User: My target is a PTS EIIB type-2 domain-containing protein from Eubacteriales: MLKVNTVCINGMGSSLILKMTVEKAFKELGIDAQVTHMDAGQFKGRHLPDVCITTPSLARTIGEQEGMILITTKNFTDVKAIKEKIREALNIEEQ

The starting minibinder is: SNPSDEEIERFLRVFARRMRRFLRRMGLEINMTFIETLTVDKVRELQRHLGNASLEQVLRSIVRIVFMNEMNEELRRELREFVREVMREAGQ

This is the structural model for those sequences.
Amino acid sequence: MLKVNTVCINGMGSSLILKMTVEKAFKELGIDAQVTHMDAGQFKGRHLPDVCITTPSLARTIGEQEGMILITTKNFTDVKAIKEKIREALNIEEQ
Amino acid sequence: SNPSDEEIERFLRVFARRMRRFLRRMGLEINMTFIETLTVDKVRELQRHLGNASLEQVLRSIVRIVFMNEMNEELRRELREFVREVMREAGQ
């Protein structure tokens, strides 16, 4: 089971909507994942996940971490786009 | 106060239908999968997360996020009218 964090700083609703989209993306790929949404402050104080999905701007702040895959997205509701980014990052298949 | 499952189901049907028409009219290519796969349970989860929000508040949150990369003054005005029309037709 992959441990996945979605990290955003936007207000009301955005982190939950991104989590819902990411959960659907992993389910459609057949990957067992535990998705937890949080802000950057919560992320900094926690154990690193297997995968972090965040915005381009927060990715620059979080930075690449050893043992963690970092994925960026500008679109919080595009399941197809997020699936493609997950495939590429996990080296599942080339499309 | 708290909408019934049937009220949420009607809301979701109206939302999806009017969003498809809206996207065609505006010439926007937005993936409809998120909206079309919303369920009563997901709407209730959004309501709780937003502090026991109304369906209108949930709708406003969803459209803000769906269009966050396209937002400008014209789209904001069109989305305000879109929200009013959805809520009116859904009986809210």

How does it sit?

Expert: The binder's Phe34 in helix 2 and Lys42, Glu45, Leu46 and His49 in helix 3 cover a hydrophobic patch formed by target Leu16, Ile17 and Met20. Binder Ile65 in helix 4 and nearby Met68 rest against target Phe76. Every structure and binding outcome here is predicted by computation, not measured.

User: Is changing the binder's lysine 42 to leucine an upgrade or a downgrade?

Expert: A large predicted downgrade. Leucine keeps lysine's contact with target Met20 and adds Leu16, but binder Leu46 loses target Met20 and binder Leu50 loses target Met12. The added hydrophobic contact seems to cost packing elsewhere.

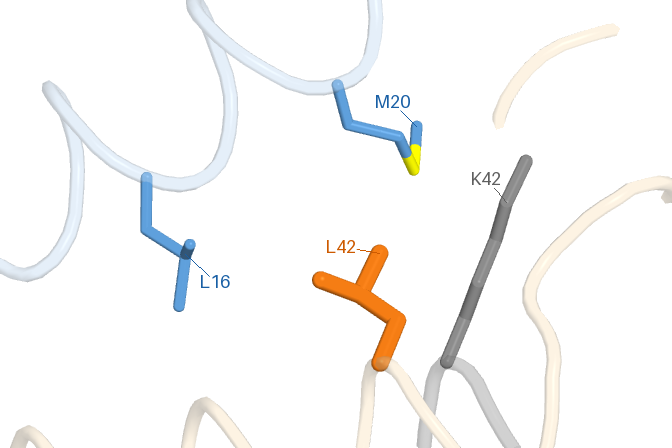
Lysine 42 to leucine, old side chain gray and new orange, with target Leu16 and Met20 in blue. The close-ups each come from a single predicted structure, whose polar contacts are dashed; the discussion ignores those that don't recur across predictions.

User: After histidine 49 to methionine, does it bind more or less avidly?

Expert: Far less avidly, by prediction. Histidine lies against target Leu16, whereas the methionine design cannot be placed reliably, so contacts offer no explanation.

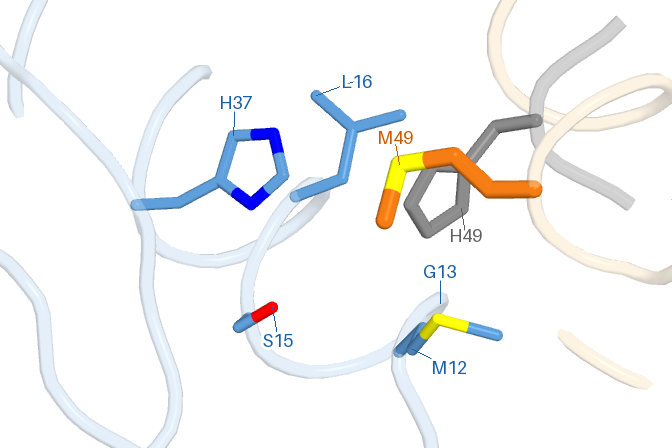
Histidine 49 to methionine, with target Leu16 and His37.

User: How does glutamate 45 to asparagine, with arginine 64 to valine, affect complex formation?

Expert: It is predicted to be strongly disfavoured. Glutamate touches target Leu16 and Met20, and arginine hydrogen-bonds to the backbone of target Met12, which valine's side chain cannot do. The new placement is uncertain, and either substitution could be responsible.

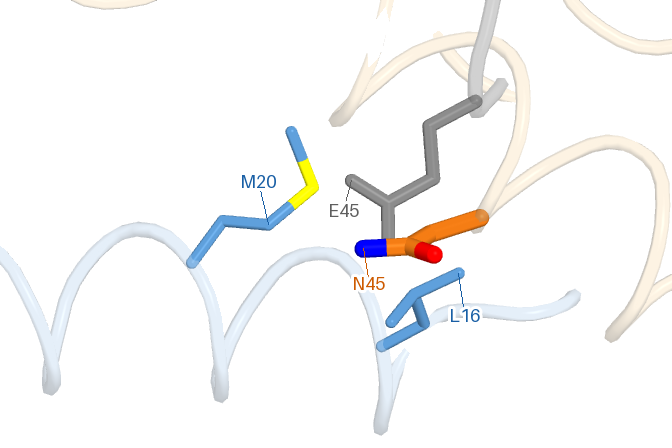
Glutamate 45 to asparagine, with target Leu16 and Met20.

User: Does binding survive histidine 49 to glutamate intact?

Expert: Yes, and it is predicted to improve. Glutamate stays against target Leu16 and gains a hydrogen bond to target His37, which may outweigh binder Ile65 losing target Gly13. This design becomes the running best.

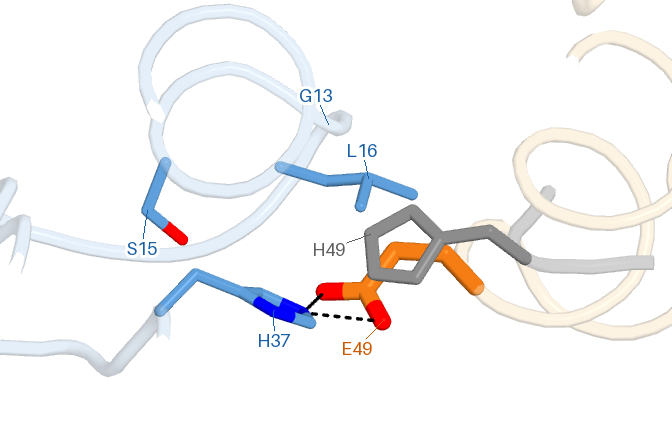
Histidine 49 to glutamate, with target Leu16 and His37.

User: Is asparagine 31 to aspartate, with isoleucine 65 to threonine, an upgrade or a downgrade?

Expert: A predicted upgrade, and both carry forward. The loop aspartate presses closer to target Asp78 despite their like charges. The smaller threonine keeps target Ile17 and Phe76 but releases Ser14. Binder Thr33 and Val66 now reach target Val79 and Thr77 respectively, suggesting a better fit that neither substitution can claim alone.

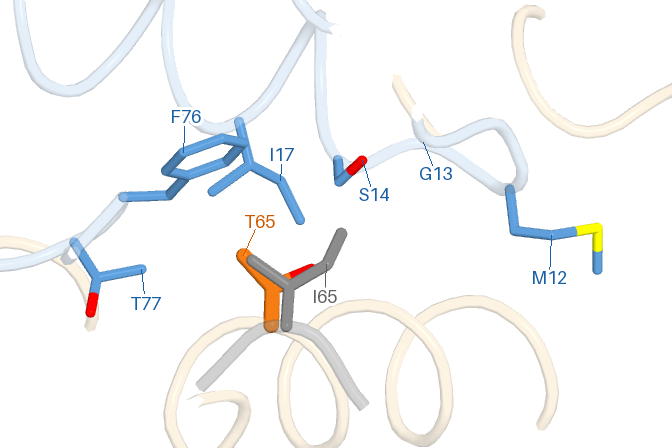
Isoleucine 65 to threonine, with target Ser14, Ile17 and Phe76.

User: After glutamate 6 to arginine, is binding more or less avid?

Expert: Apparently neither; predicted binding is about the same. Neither residue makes lasting target contact from helix 1, and the running best stands.

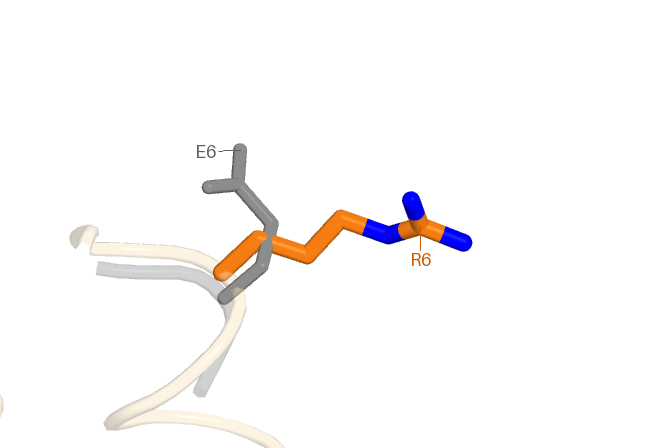
Glutamate 6 to arginine, with no target residue nearby.

User: Predict complex formation after glutamate 45 to arginine and threonine 65 to valine.

Expert: It is expected to be strongly disfavoured. Arginine trades glutamate's contacts with target Leu16 and Met20 for a salt bridge to Glu23, but approaches the target's positive Lys19. Valine regains target Ser14, yet binder Thr33, Phe34 and Leu46 lose some packing, and binder Lys42 nears target Lys24. Repulsion and looser packing may both contribute.

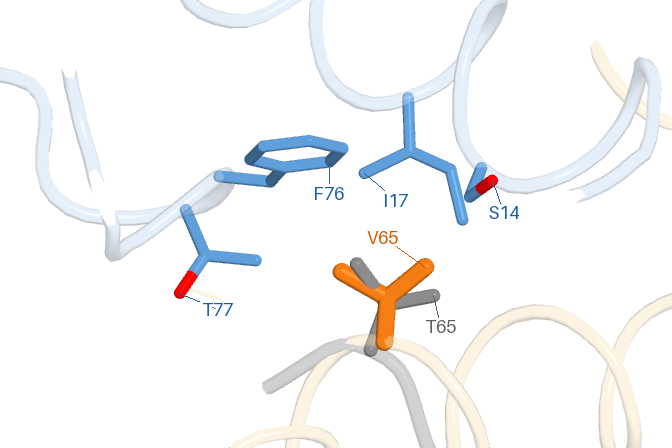
Threonine 65 to valine, with target Ser14, Ile17 and Phe76.

User: Does binding survive glutamate 49 to tyrosine plus threonine 65 to phenylalanine intact?

Expert: No, it is predicted to weaken. Tyrosine hydrogen-bonds to target Asn10 instead of His37 while touching Gly13, Leu16 and His37. Phenylalanine adds target Met12 and Ser14, but binder Leu46 loses target Ile17. The bulky rings may disturb the neighbouring fit.

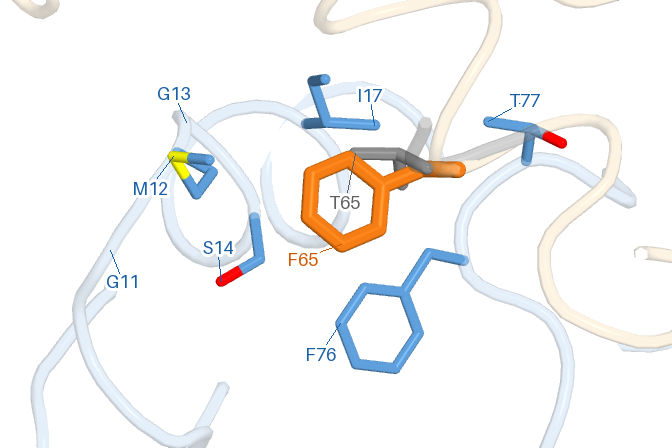
Threonine 65 to phenylalanine, with target Met12, Ser14, Ile17 and Phe76.

User: Is lysine 42 to glutamate an upgrade or a downgrade?

Expert: A large predicted upgrade, and the new running best. Glutamate keeps target Met20 and forms a salt bridge with Lys24, which probably outweighs having the target's Glu23 close by. Binder Phe34 shifts from target Met20 to Thr21 and Lys24, and binder Thr37 gains a backbone hydrogen bond to that lysine.

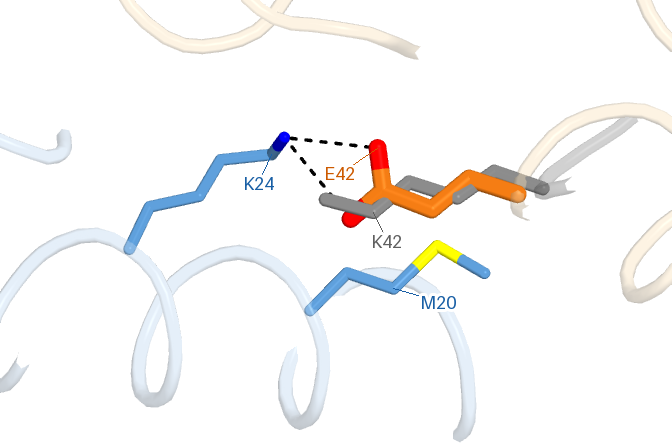
Lysine 42 to glutamate, with target Met20 and Lys24.

User: After glutamate 42 to arginine and leucine 46 to arginine, does it bind more or less avidly?

Expert: Far less avidly, the prediction suggests, with no dependable placement. Plausibly, arginine at 42 forfeits the salt bridge to target Lys24, while arginine at 46 puts charge where leucine nestles among target Leu16, Ile17 and Met20.

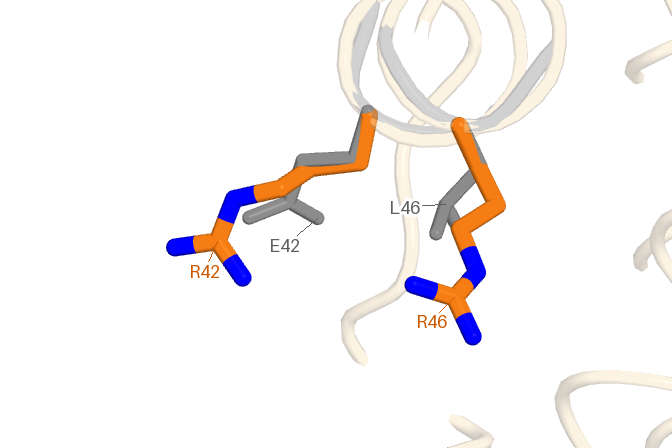
Glutamate 42 and leucine 46 to arginine, with the old binder overlaid on the new pose and no target residue nearby.

User: What do leucine 46 to isoleucine and arginine 76 to glutamate do to complex formation?

Expert: They are predicted to leave it essentially unaffected, and neither is kept. Isoleucine retains target Met20 but loses Leu16 and Ile17, while binder position 76, in helix 5, has no stable contact either way. A new hydrogen bond from binder Asp31 to the backbone of target Val79 may compensate.

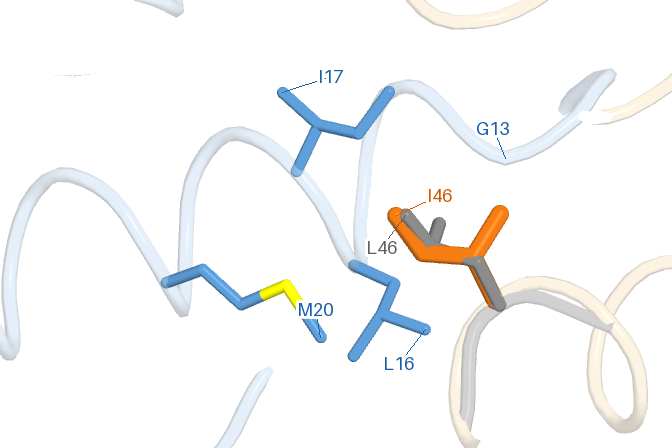
Leucine 46 to isoleucine, with target Leu16, Ile17 and Met20.

User: Does binding survive threonine 33 to tyrosine and glutamate 42 to isoleucine intact?

Expert: No, predicted binding weakens sharply. Tyrosine keeps target Val79, reaches Lys24 and hydrogen-bonds to Glu28. Isoleucine keeps target Met20 but cannot form the salt bridge to Lys24, and binder Phe34 and Thr37 lose their contacts with that lysine. Losing this network is a plausible cause, though neither substitution is isolated.

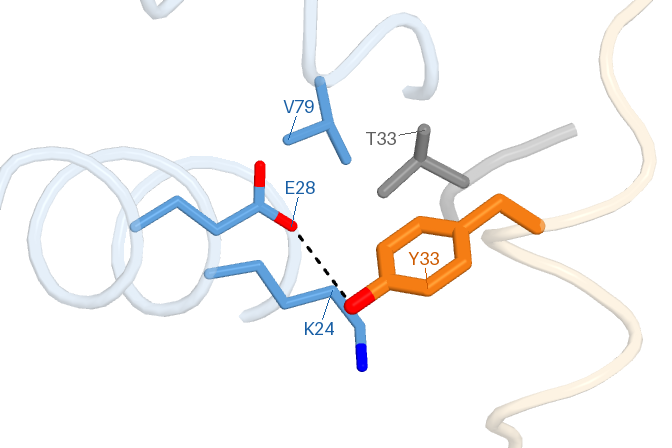
Threonine 33 to tyrosine, with target Lys24, Glu28 and Val79.

User: Is valine 66 to threonine an upgrade or a downgrade?

Expert: Neither; a predicted sideways move. In helix 4, a similarly shaped side chain swaps packing against target Thr77 for a hydrogen bond to it, apparently an even trade. Valine stays.

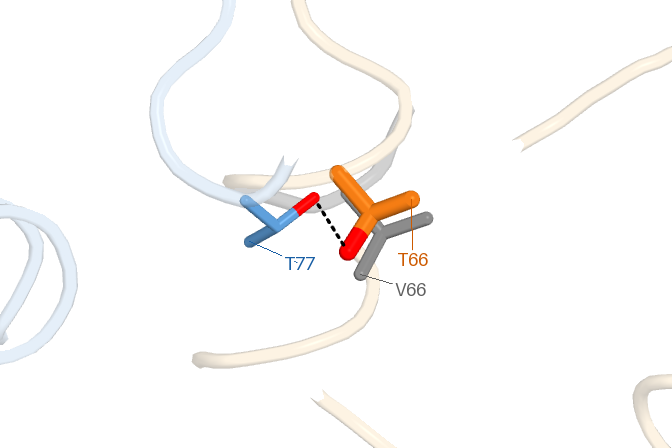
Valine 66 to threonine, with target Thr77.

User: After phenylalanine 34 to serine and leucine 46 to tryptophan, is binding more or less avid?

Expert: Much less avid, as modelled. Serine hydrogen-bonds with target Thr21, Lys24 and Thr77 but lacks the ring's contact with Ile17. Tryptophan keeps leucine's partners, yet binder Glu45 loses target Leu16 and Met20, and binder Ser61 loses its hydrogen bond to target Met12. The new polar contacts seem a poor replacement for hydrophobic packing.

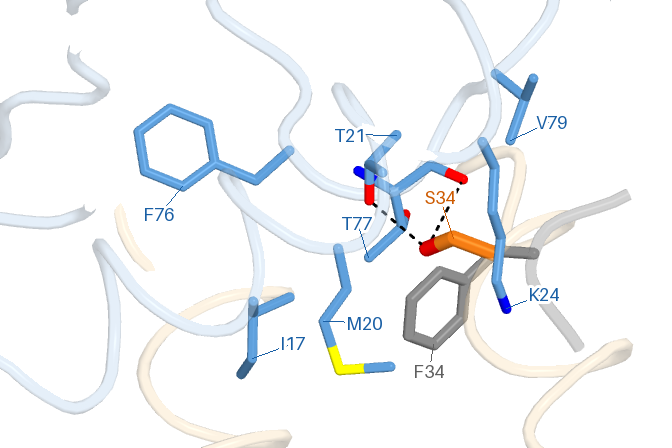
Phenylalanine 34 to serine, with target Ile17, Thr21, Lys24 and Thr77.

User: Predict the effect of glutamate 49 to asparagine on complex formation.

Expert: Little change is predicted. In the running best, glutamate now touches target Leu16 without the earlier His37 hydrogen bond, and asparagine does likewise. Glutamate stays.

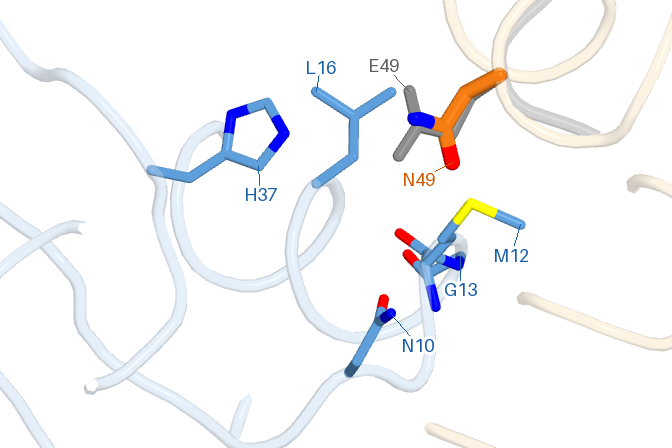
Glutamate 49 to asparagine, with target Leu16 and His37.

User: Does binding survive phenylalanine 15 to leucine?

Expert: Yes, predicted binding is intact but no better. Neither side chain consistently reaches the target from helix 1, and the running best stands.

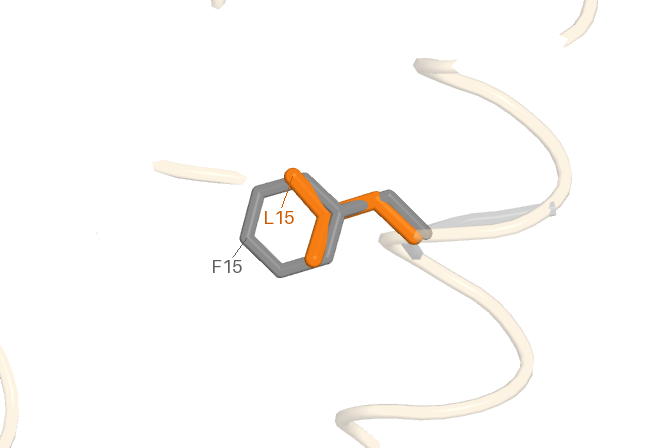
Phenylalanine 15 to leucine, with no target residue nearby.

User: Is phenylalanine 34 to tryptophan, with leucine 50 to valine, an upgrade or a downgrade?

Expert: A predicted downgrade. Tryptophan keeps phenylalanine's partners, adds target Val79 and hydrogen-bonds to Thr21. In helix 3, leucine rests on target Met12, whereas the shorter valine only grazes Met12 and Gly13. Binder Thr65 also loses target Thr77. Either added bulk or lost reach could be responsible.

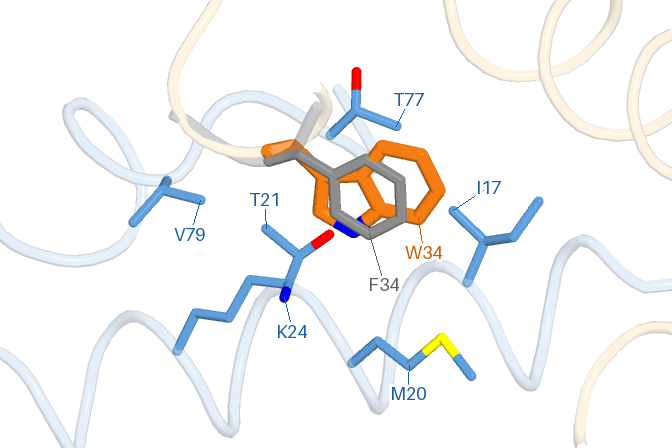
Phenylalanine 34 to tryptophan, with target Ile17, Thr21, Thr77 and Val79.

User: After threonine 33 to histidine, does it bind more or less avidly?

Expert: Apparently neither; computed binding looks unchanged. Histidine keeps target Val79 and adds a hydrogen bond to Glu28, perhaps offset by binder Thr65 losing target Thr77. Threonine stays.

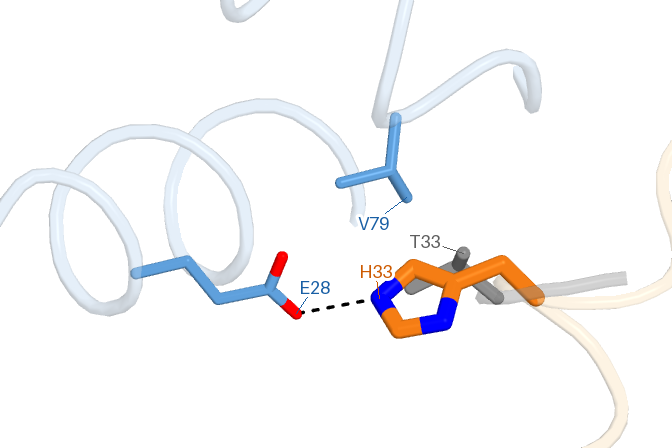
Threonine 33 to histidine, with target Glu28 and Val79.

User: Which design is best overall?

Expert: The one combining asparagine 31 to aspartate, lysine 42 to glutamate, histidine 49 to glutamate and isoleucine 65 to threonine. It is predicted to bind far better than the start, with a confidently modelled interface: SNPSDEEIERFLRVFARRMRRFLRRMGLEIDMTFIETLTVDEVRELQRELGNASLEQVLRSIVRTVFMNEMNEELRRELREFVREVMREAGQ

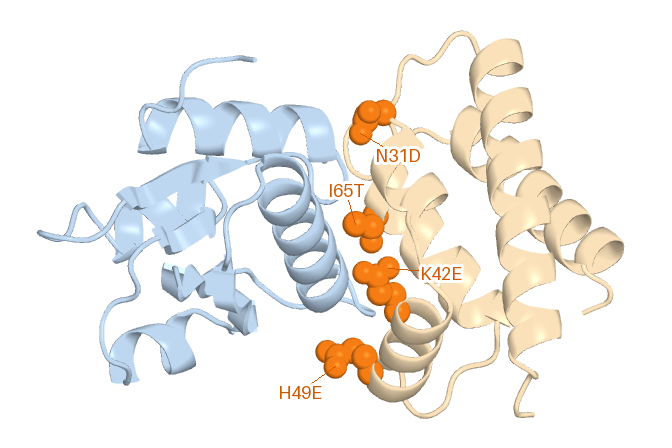
The final complex, target pale blue and binder pale orange, with substituted side chains as orange spheres.

User: What does this target want from a binder?

Expert: The predictions favour hydrophobic side chains at binder positions 34, 46 and 50, covering target Met12, Leu16, Ile17 and Met20. Phenylalanine suits 34 and leucine the others, with isoleucine apparently tolerated at 46. Beside that patch they favour acids: binder Glu42, the clearest single gain, pairs with target Lys24, and binder Glu45 with target Lys19. Binder position 49 suits polar glutamate or asparagine, and a small threonine at 65, favoured together with Asp31, fits against target Ile17 and Phe76.

They argue against leucine at binder position 42 and methionine at 49. Less certainly, since these come from paired substitutions, they discourage isoleucine at 42, arginine at 42, 45 or 46, serine at 34, losing Arg64, and bulkier rings at 34, 46, 49 or 65. Extra hydrogen bonds alone do not reliably improve predicted binding.